Side-chain swaps in a nanobody against pyridoxamine 5-phosphate oxidase

The target is pyridoxamine 5-phosphate oxidase from Actinomycetes: MPGPMSPAGRAAFLAASHVAILSVAGADGRPPLSSPVFYHYEPGGDLTFFTNTQGRKTRKAELIAAAGAVTVTVQTEDMPYKYVTIEGSVVSSGPATPDAMKKIAERYMPAEYADGFVQGEFAHPESAPVLYTVRPQRWFSSDLSEEPA

The starting nanobody, numbered sequentially along its chain, is: QVQLQESGGGTVQPGGSLKLSCSAAPEISSRIKLMGWFRQAPGQEREFVAGIFLILGIAYYADSVKGRFTISRDNAMNAVYLQMNSVKAEDTAVYYCAANLREKDLTNPDGVDYWGQGTQVTVSS

Predicted starting complex, target first:
């Protein structure tokens, strides 16, 4: 039956491993900026994601700071089609730690490979990963699956 | 029939370099999320070498090749490359391109959605 997911269902879907689309309000008449991110989320908690600025300001970072809020959307790309979107406030931002980045990366690759990825990111002399923490405030979801009785 | 096509295999001296390529058929290329490489030496199981999340460009490696091999993608995201530097005799194997249609662990061969036919790399003096 198509329709919104239950609160537990949408939280579980967001907690599963998906690459999310981050969107943030644009400026100067431009549309919203959207980009893919790895993230971490557990039901009842905040969502975290990281970006790498290469030691410089980026348009993404400037827009996030100006808006103080983002949307994050996850979806399936095959049947059964589902999505979850959160609107949330950015409750913290700052230099990522290796432990925080590993916690995110482990959702997408086994722990030993996540260690290697994190080591590589911090070994690069111009790397400057930033961690953002987003508190979910509004939820939108749809589950287009239909299961006969 | 052929969904992934490898090229670039051959013979290389120890300490040398070789670059492998893998292209995805147009029918699947827009749906692929992860691509990577496995290898199989005679009498051994297929082992993971390197993988890359195509849209994010995030790469990861088996410990045995880290620092020597680099995986990269083309701008159209329908091909990947494996730059093999400082090759060793232990790198002799058939190299298989692998791809998944979902953002899931590529390191487990049982979960791979598509395999290439393989290309031989031989490291010999």
């Amino acid at each position: 039956m198509p329709g919104p997911m239950s609160p537990a269902g949408r939280a579980a879907f967001l907690a599963a491993s998906h690459v999310a689309i981050l969107s943030v309000a644009g400026a100067d008449g431009r549309p919203p900026l959207s980009s893919p991110v790895f993230y971490h989320y557990e039901p009842g908690g905040d969502l975290t994601f990281f970006t790498n600025t290469q030691g410089r300001k980026t348009r993404k970072a400037e827009l996030i700071a100006a808006a103080g809020a983002v949307t994050v959307t996850v979806q399936t790309e095959d049947m059964p089609y589902k999505y979850v979107t959160i609107e949330g406030s950015v409750v913290s931002s700052g230099p990522a730690t290796p432990d925080a980045m590993k916690k995110i990366a482990e959702r997408y690759m086994p722990a030993e490979y996540a260690d290697g990825f994190v080591q590589g990111e911090f070994a690069h002399p111009e790397s400057a990963p930033v961690l953002y923490t987003v508190r979910p405030q509004r939820w939108f979801s749809s589950d287009l699956s239909e299961e006969p009785a | 029939q052929v969904q992934l096509q490898e090229s670039g295999g051959g013979t290389v001296q120890p300490g040398g370099s070789l670059k492998l390529s893998c292209s995805a058929a147009p029918e699947i290329s827009s749906r692929i999320k992860l691509m990577g490489w496995f290898r199989q030496a005679p009498g051994q199981e297929r082992e993971f070498v390197a993988g890359i999340f195509l849209i994010l460009g995030i790469a990861y490696y088996a410990d045995s090749v880290k620092g020597r091999f680099t995986i990269s993608r083309d701008n159209a995201m329908n091909a990947v490359y494996l730059q093999m530097n400082s090759v060793k005799a232990e790198d002799t194997a058939v190299y298989y391109c692998a791809a998944n249609l979902r953002e899931k662990d590529l390191t487990n061969p049982d979960g791979v959605d598509y395999w290439g036919q393989g290309t031989q790399v031989t490291v010999s003096s």

Every structure and every effect described here is a computed prediction, not a measurement.

With I55V+E103F, predicted binding to the target rises. In the binder's CDR2, Val55 rests on the target's Pro36 just as Ile55 does, and in CDR3, Phe103 takes over Glu103's contact with the target's Val19. A ring is a more natural neighbour for valine than a carboxylate, which is costly to strip of water, so I suspect position 103, though the swaps are not separated. This mutant becomes the parent, the design on which further swaps are made.

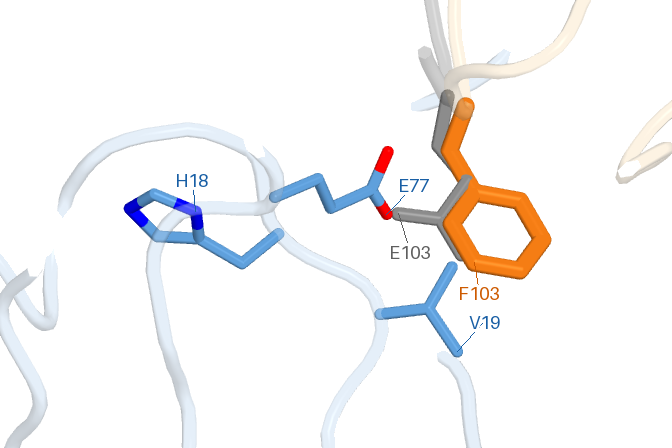
E103F near the target's His18, Val19 and Glu77, with the old side chain in gray, the new one in orange and target residues in blue. In every panel, a dashed line is a polar contact in that particular model; the text goes by what most predictions agree on, which may be fewer bonds.

The F53R+Y60R mutant is expected to lose much of its affinity. In the parent's CDR2, Phe53 lies against the target's Phe38 and Tyr108, and Tyr60 against its Met109 and Tyr113. With two arginines the binder cannot be placed reliably. Putting charges on this aromatic and sulfur-containing surface probably costs both packing and hydration. The parent stays.

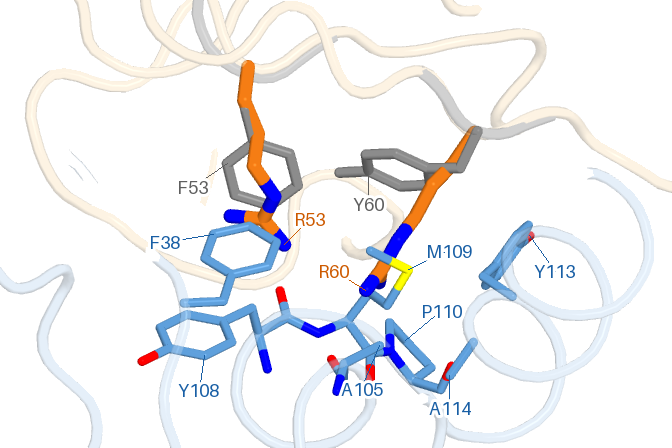
F53R+Y60R laid onto the parent's pose, near the target's Phe38, Tyr108, Met109 and Tyr113.

For L56D+L101R, the modelled interface is far worse than the parent's. The binder's Leu56, in CDR2, sits on the target's Pro36, Val37 and Phe38, while Leu101 in CDR3 only grazes the target's Glu77. The mutant has no dependable pose. A short, charged aspartate on that nonpolar stretch is the likelier problem, but the arginine may contribute, and neither is kept.

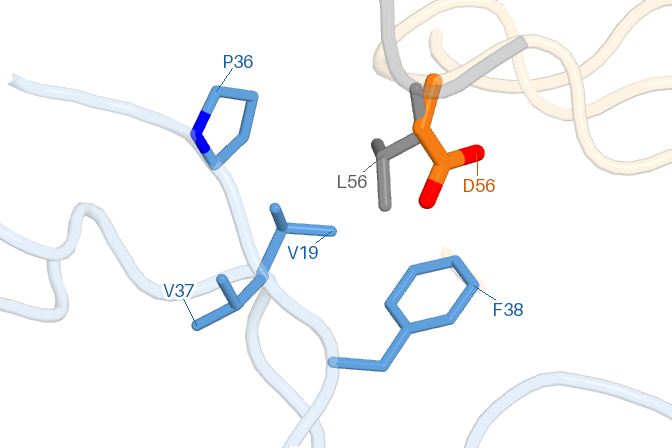
L56D beside the target's Val19, Pro36, Val37 and Phe38.

In the L34E+N100S mutant, predicted recognition of the target is better. Neither Leu34 in the binder's CDR1 nor Asn100 in its CDR3 holds a steady contact. Afterwards Glu34 just brushes the target's Tyr108, and Ser100 still has no regular partner. The changes show up elsewhere: the binder's Phe53 gains the target's Met109, Phe103 gains Ser17 and His18, and Asp105 leaves Pro110. Perhaps the loops settle differently and seat the two rings better. Both swaps pass into the new parent.

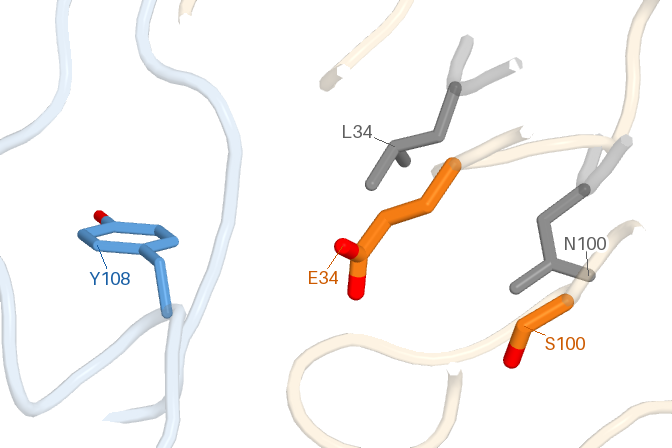
L34E+N100S, with the target's Tyr108.

Given L56V+K104A, computed binding drops sharply. The parent's Leu56 covers the target's Val19, Pro36, Val37 and Phe38. Its Lys104, in CDR3, lies along the target's Arg107, Tyr108 and Met109, donates a hydrogen bond to the backbone of Glu106, and pairs backbone to backbone with Tyr108. The mutant finds no convincing pose. Valine has less reach than leucine, and alanine has neither lysine's long stem nor its amine, so either loss could be responsible. The parent is unchanged.

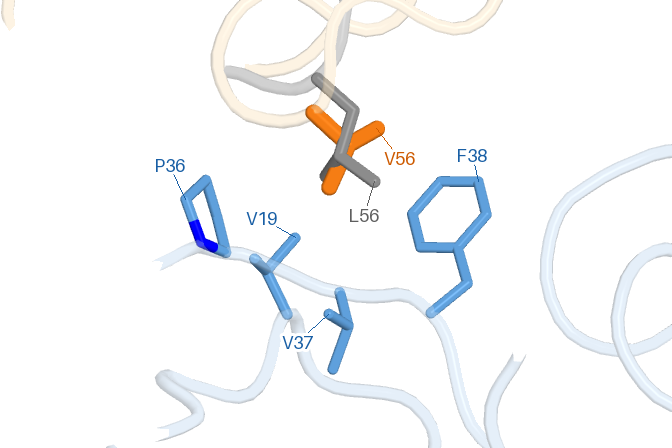
L56V beside the target's Val19, Pro36, Val37 and Phe38.

The F103V mutant is predicted to lose a great deal of affinity. The binder's Phe103 spans the target's Ser17, His18, Val19 and Tyr108, whereas valine keeps only Tyr108. A new contact between the binder's Ile58 and the target's Phe50 does not make up for it. Since this swap stands alone, it suggests that being hydrophobic is not enough at 103, and that the side chain must also reach the target's loop around His18. Phenylalanine stays.

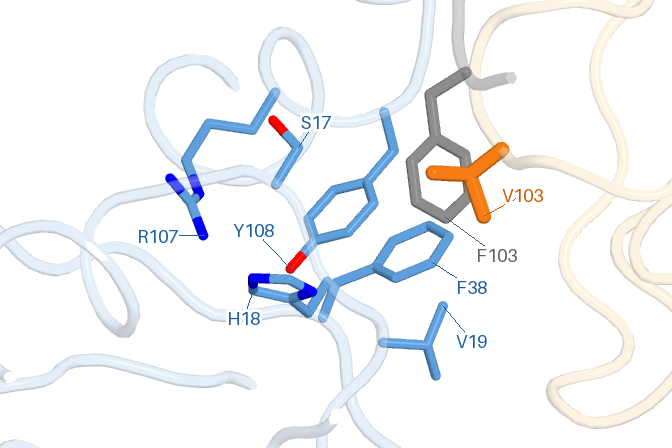
F103V among the target's Ser17, His18, Val19, Phe38, Arg107 and Tyr108.

The interface of F53M+L56M is likely much poorer than the parent's. The binder's Phe53 normally meets the target's Phe38, Tyr108 and Met109, and Leu56 meets Val19 and the stretch from Pro36 to Phe38. Two methionines keep this region greasy, yet the pose becomes uncertain. I read that as a preference for shape, a flat ring or a branched tip over a flexible chain, at one or both positions. The pair is dropped.

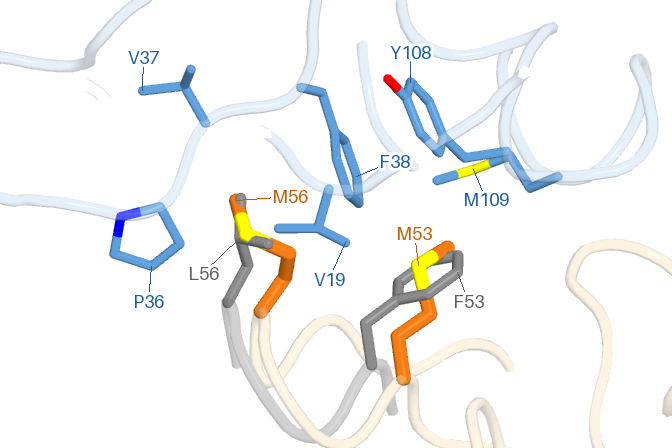
F53M+L56M near the target's Val19, Pro36, Val37, Phe38, Tyr108 and Met109.

In the K33H+T107I mutant, modelled recognition is far weaker. Lys33 in the binder's CDR1 forms a salt bridge with the target's Glu77, and histidine, shorter and mostly neutral, makes no steady contact. In CDR3, Ile107 keeps Thr107's contact with the target's Tyr113 and adds Pro110, while the binder's Leu56 slips off Val19. The lost charge pair is the most obvious explanation, although isoleucine cannot be cleared. The parent holds.

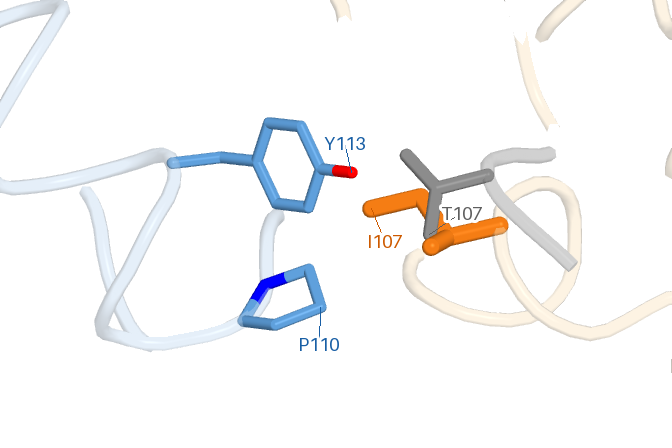
T107I beside the target's Pro110 and Tyr113.

With F103S, predicted binding falls steeply. Where the binder's ring touches the target's Ser17, His18, Val19 and Tyr108, serine offers only a small polar stub, and no reliable complex emerges. This agrees with the valine result: the site seems to need bulk and reach, which even the original glutamate partly supplies. The parent keeps Phe103.

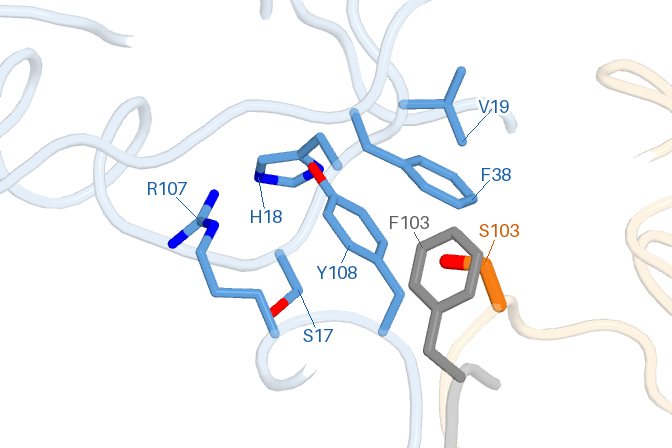
F103S among the target's Ser17, His18, Val19, Phe38, Arg107 and Tyr108.

The R31F+Y60R mutant is expected to give up much of the parent's affinity. Arg31 in the binder's CDR1 lies against the target's Asp78, and Tyr60 against its Tyr113, but the mutant's placement is too uncertain to follow either contact. One swap removes a positive charge beside an acid, and the other removes a ring beside a ring. Arg60 has now appeared in two much poorer mutants, though never alone. Neither swap is retained.

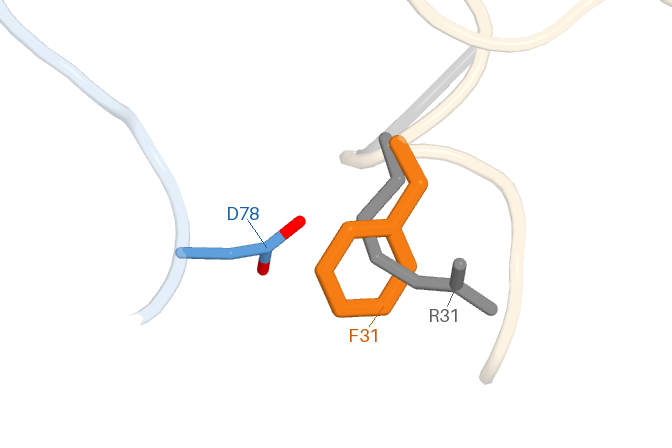
R31F laid onto the parent's pose, next to the target's Asp78.

For I58F+D113N, the predicted interface is better than the parent's. Ile58 in the binder's CDR2 touches the target's Phe38 and Phe117, and Phe58 keeps both while adding Phe50. The binder's CDR3 position 113 has no steady contact as either aspartate or asparagine. Elsewhere, its Phe103 gains the target's Phe38 and its Leu56 loses Val19. A larger ring joining a cluster of three phenylalanines is a plausible source of the gain, but removing the charge at 113 could matter too. This is the new parent.

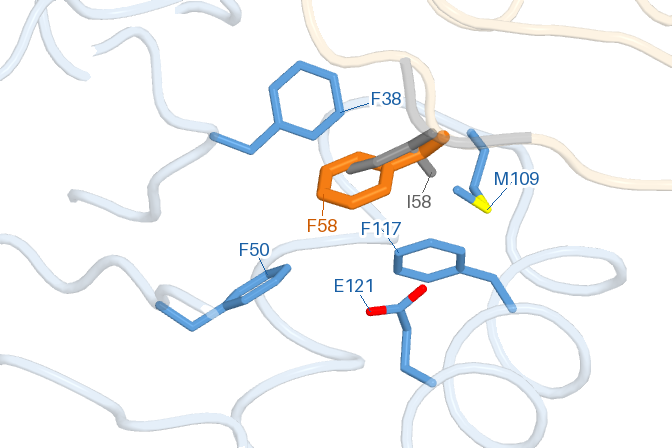
I58F among the target's Phe38, Phe50, Met109, Phe117 and Glu121.

In the F58P mutant, computed recognition is much poorer. The binder's Pro58 still touches the target's Phe38 and Phe117 but no longer reaches Phe50. Isoleucine manages with those same partners, so the missing contact may be only part of the story. Proline also covers less surface and constrains the backbone, which could distort CDR2. Phe58 stays.

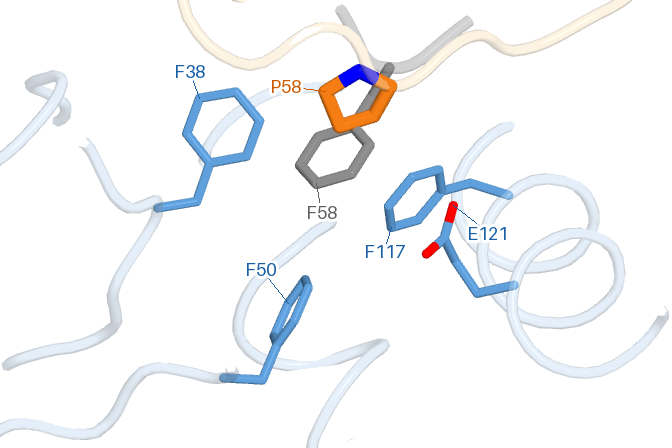
F58P among the target's Phe38, Phe50, Phe117 and Glu121.

Given L56F+K104H, modelled binding drops a long way. The parent has Leu56 on the target's Pro36, Val37 and Phe38, and Lys104 along the target's Glu106 to Met109; the mutant has no trustworthy pose. Phenylalanine may be too broad for leucine's place, and histidine probably cannot stretch to lysine's hydrogen bond with the Glu106 backbone. Both swaps are discarded.

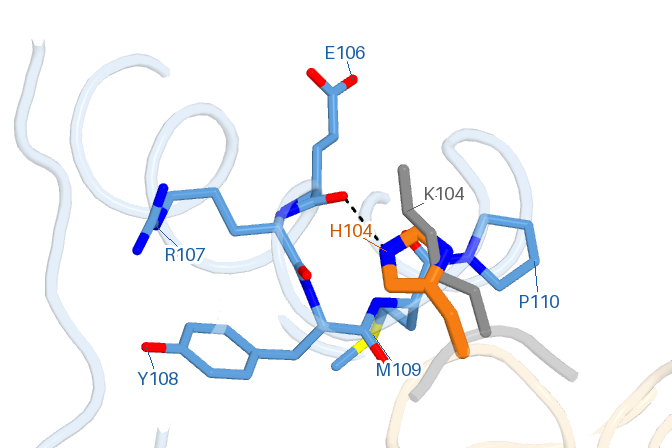
K104H beside the target's Glu106, Arg107, Tyr108, Met109 and Pro110.

The A59W+F103T mutant is predicted to lose affinity heavily. Ala59 in the binder's CDR2 only skims the target's Phe117, whereas Phe103 now contacts the target's Ser17, His18, Phe38 and Tyr108. The mutant cannot be docked with any certainty. Threonine is about the size of valine, so the earlier results at 103 could account for this and leave tryptophan's effect unknown. The parent stands.

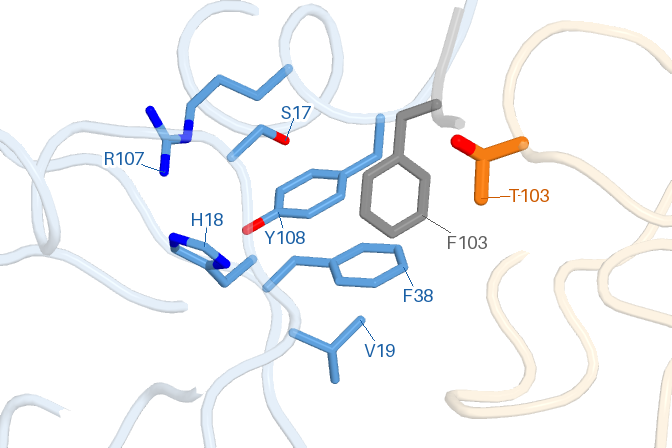
F103T among the target's Ser17, His18, Val19, Phe38, Arg107 and Tyr108.

The L56F+F58P interface is likely far worse than the parent's. The swaps alter both the binder's contact with the target's Pro36, Val37 and Phe38 and its ring among Phe38, Phe50 and Phe117. Pro58 alone is already very costly but still gives a pose, and here even that is lost, hinting that Phe56 adds trouble of its own. Neither is carried forward.

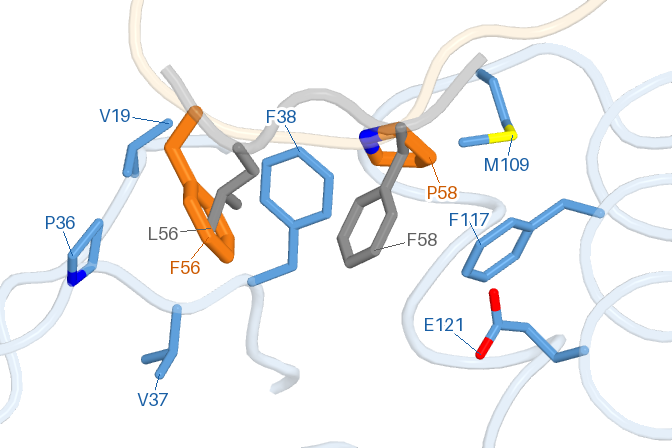
L56F+F58P near the target's Pro36, Val37, Phe38, Met109 and Phe117.

In the L56F+T107L mutant, predicted recognition is much weaker. The parent's Thr107 rests on the target's Pro110 and Tyr113, and its Leu56 on Pro36 through Phe38, but the mutant has no well-defined pose. All three mutants carrying Phe56 behave this way, which points to a poor fit for the ring, although a larger side chain at 107 may also hurt. The parent remains.

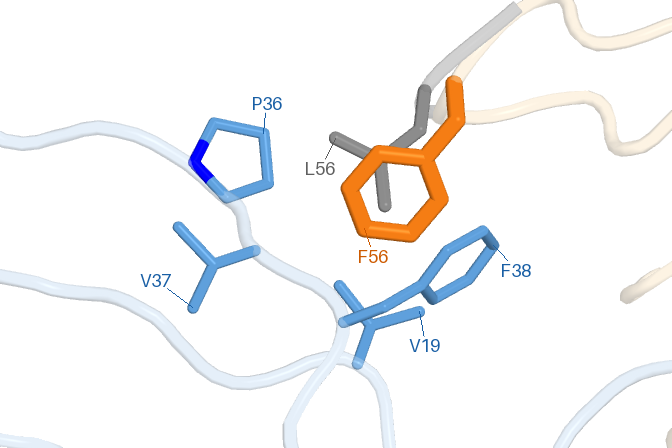
L56F beside the target's Val19, Pro36, Val37 and Phe38.

With G111S, predicted binding rises. Position 111 in the binder's CDR3 makes no steady contact with the target as either glycine or serine, so the contacts do not explain the gain. Serine might stiffen the loop in a useful shape, but that is conjecture. The swap is kept.

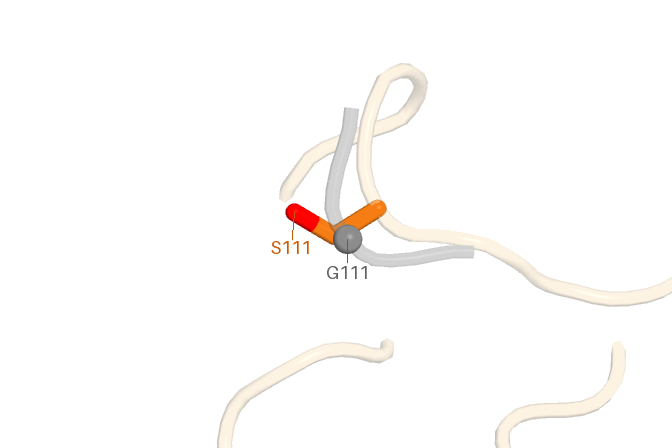
G111S, with no target residue close enough to be drawn.

The best design overall carries L34E+I55V+I58F+N100S+E103F+G111S+D113N. It has a confidently modelled interface and is predicted to bind far better than the start. Its sequence is: QVQLQESGGGTVQPGGSLKLSCSAAPEISSRIKEMGWFRQAPGQEREFVAGIFLVLGFAYYADSVKGRFTISRDNAMNAVYLQMNSVKAEDTAVYYCAASLRFKDLTNPDSVNYWGQGTQVTVSS

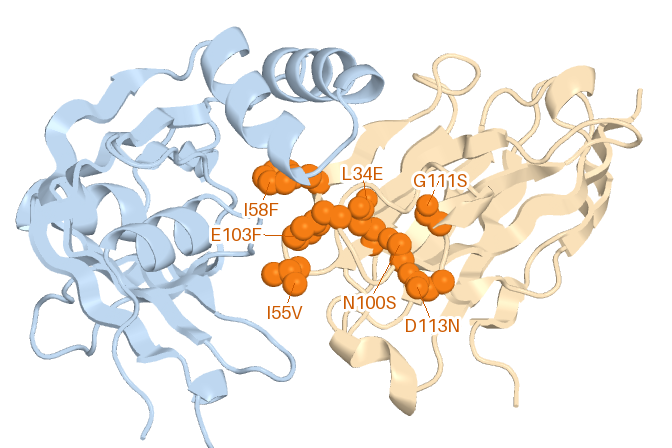
The whole final complex, with the target in pale blue, the binder in pale orange and the side chains that differ from the start as orange spheres.

The predictions favor a binder that surrounds the target's Phe38 with well-fitted nonpolar side chains. The clearest preferences are for phenylalanine at binder position 103, reaching the target's Ser17, His18 and Tyr108, and at 58, among its Phe50, Phe117 and Glu121. The binder's Phe53 and Tyr60 cover the target's Tyr108, Met109 and Tyr113, with framework Phe48 and CDR3 Thr107 also on Tyr113. The binder's Val55 and Leu56 fit the strand at the target's Pro36, and every replacement of Leu56 fares much worse, though always alongside another swap.

The favored polar contacts are the binder's Lys104, bonded to the target's backbone at Glu106 and Tyr108, and its Arg31 and Lys33, which form salt bridges with the target's Asp78 and Glu77 in the final model. Single swaps argue against small side chains at 103 and proline at 58. Paired swaps argue, less directly, against charges or flexible substitutes in the nonpolar CDR2 patch and against removing those basic residues. Positions with little or no contact, such as the binder's 34, 100, 111 and 113, are worth exploring, since swaps there accompany several of the predicted gains.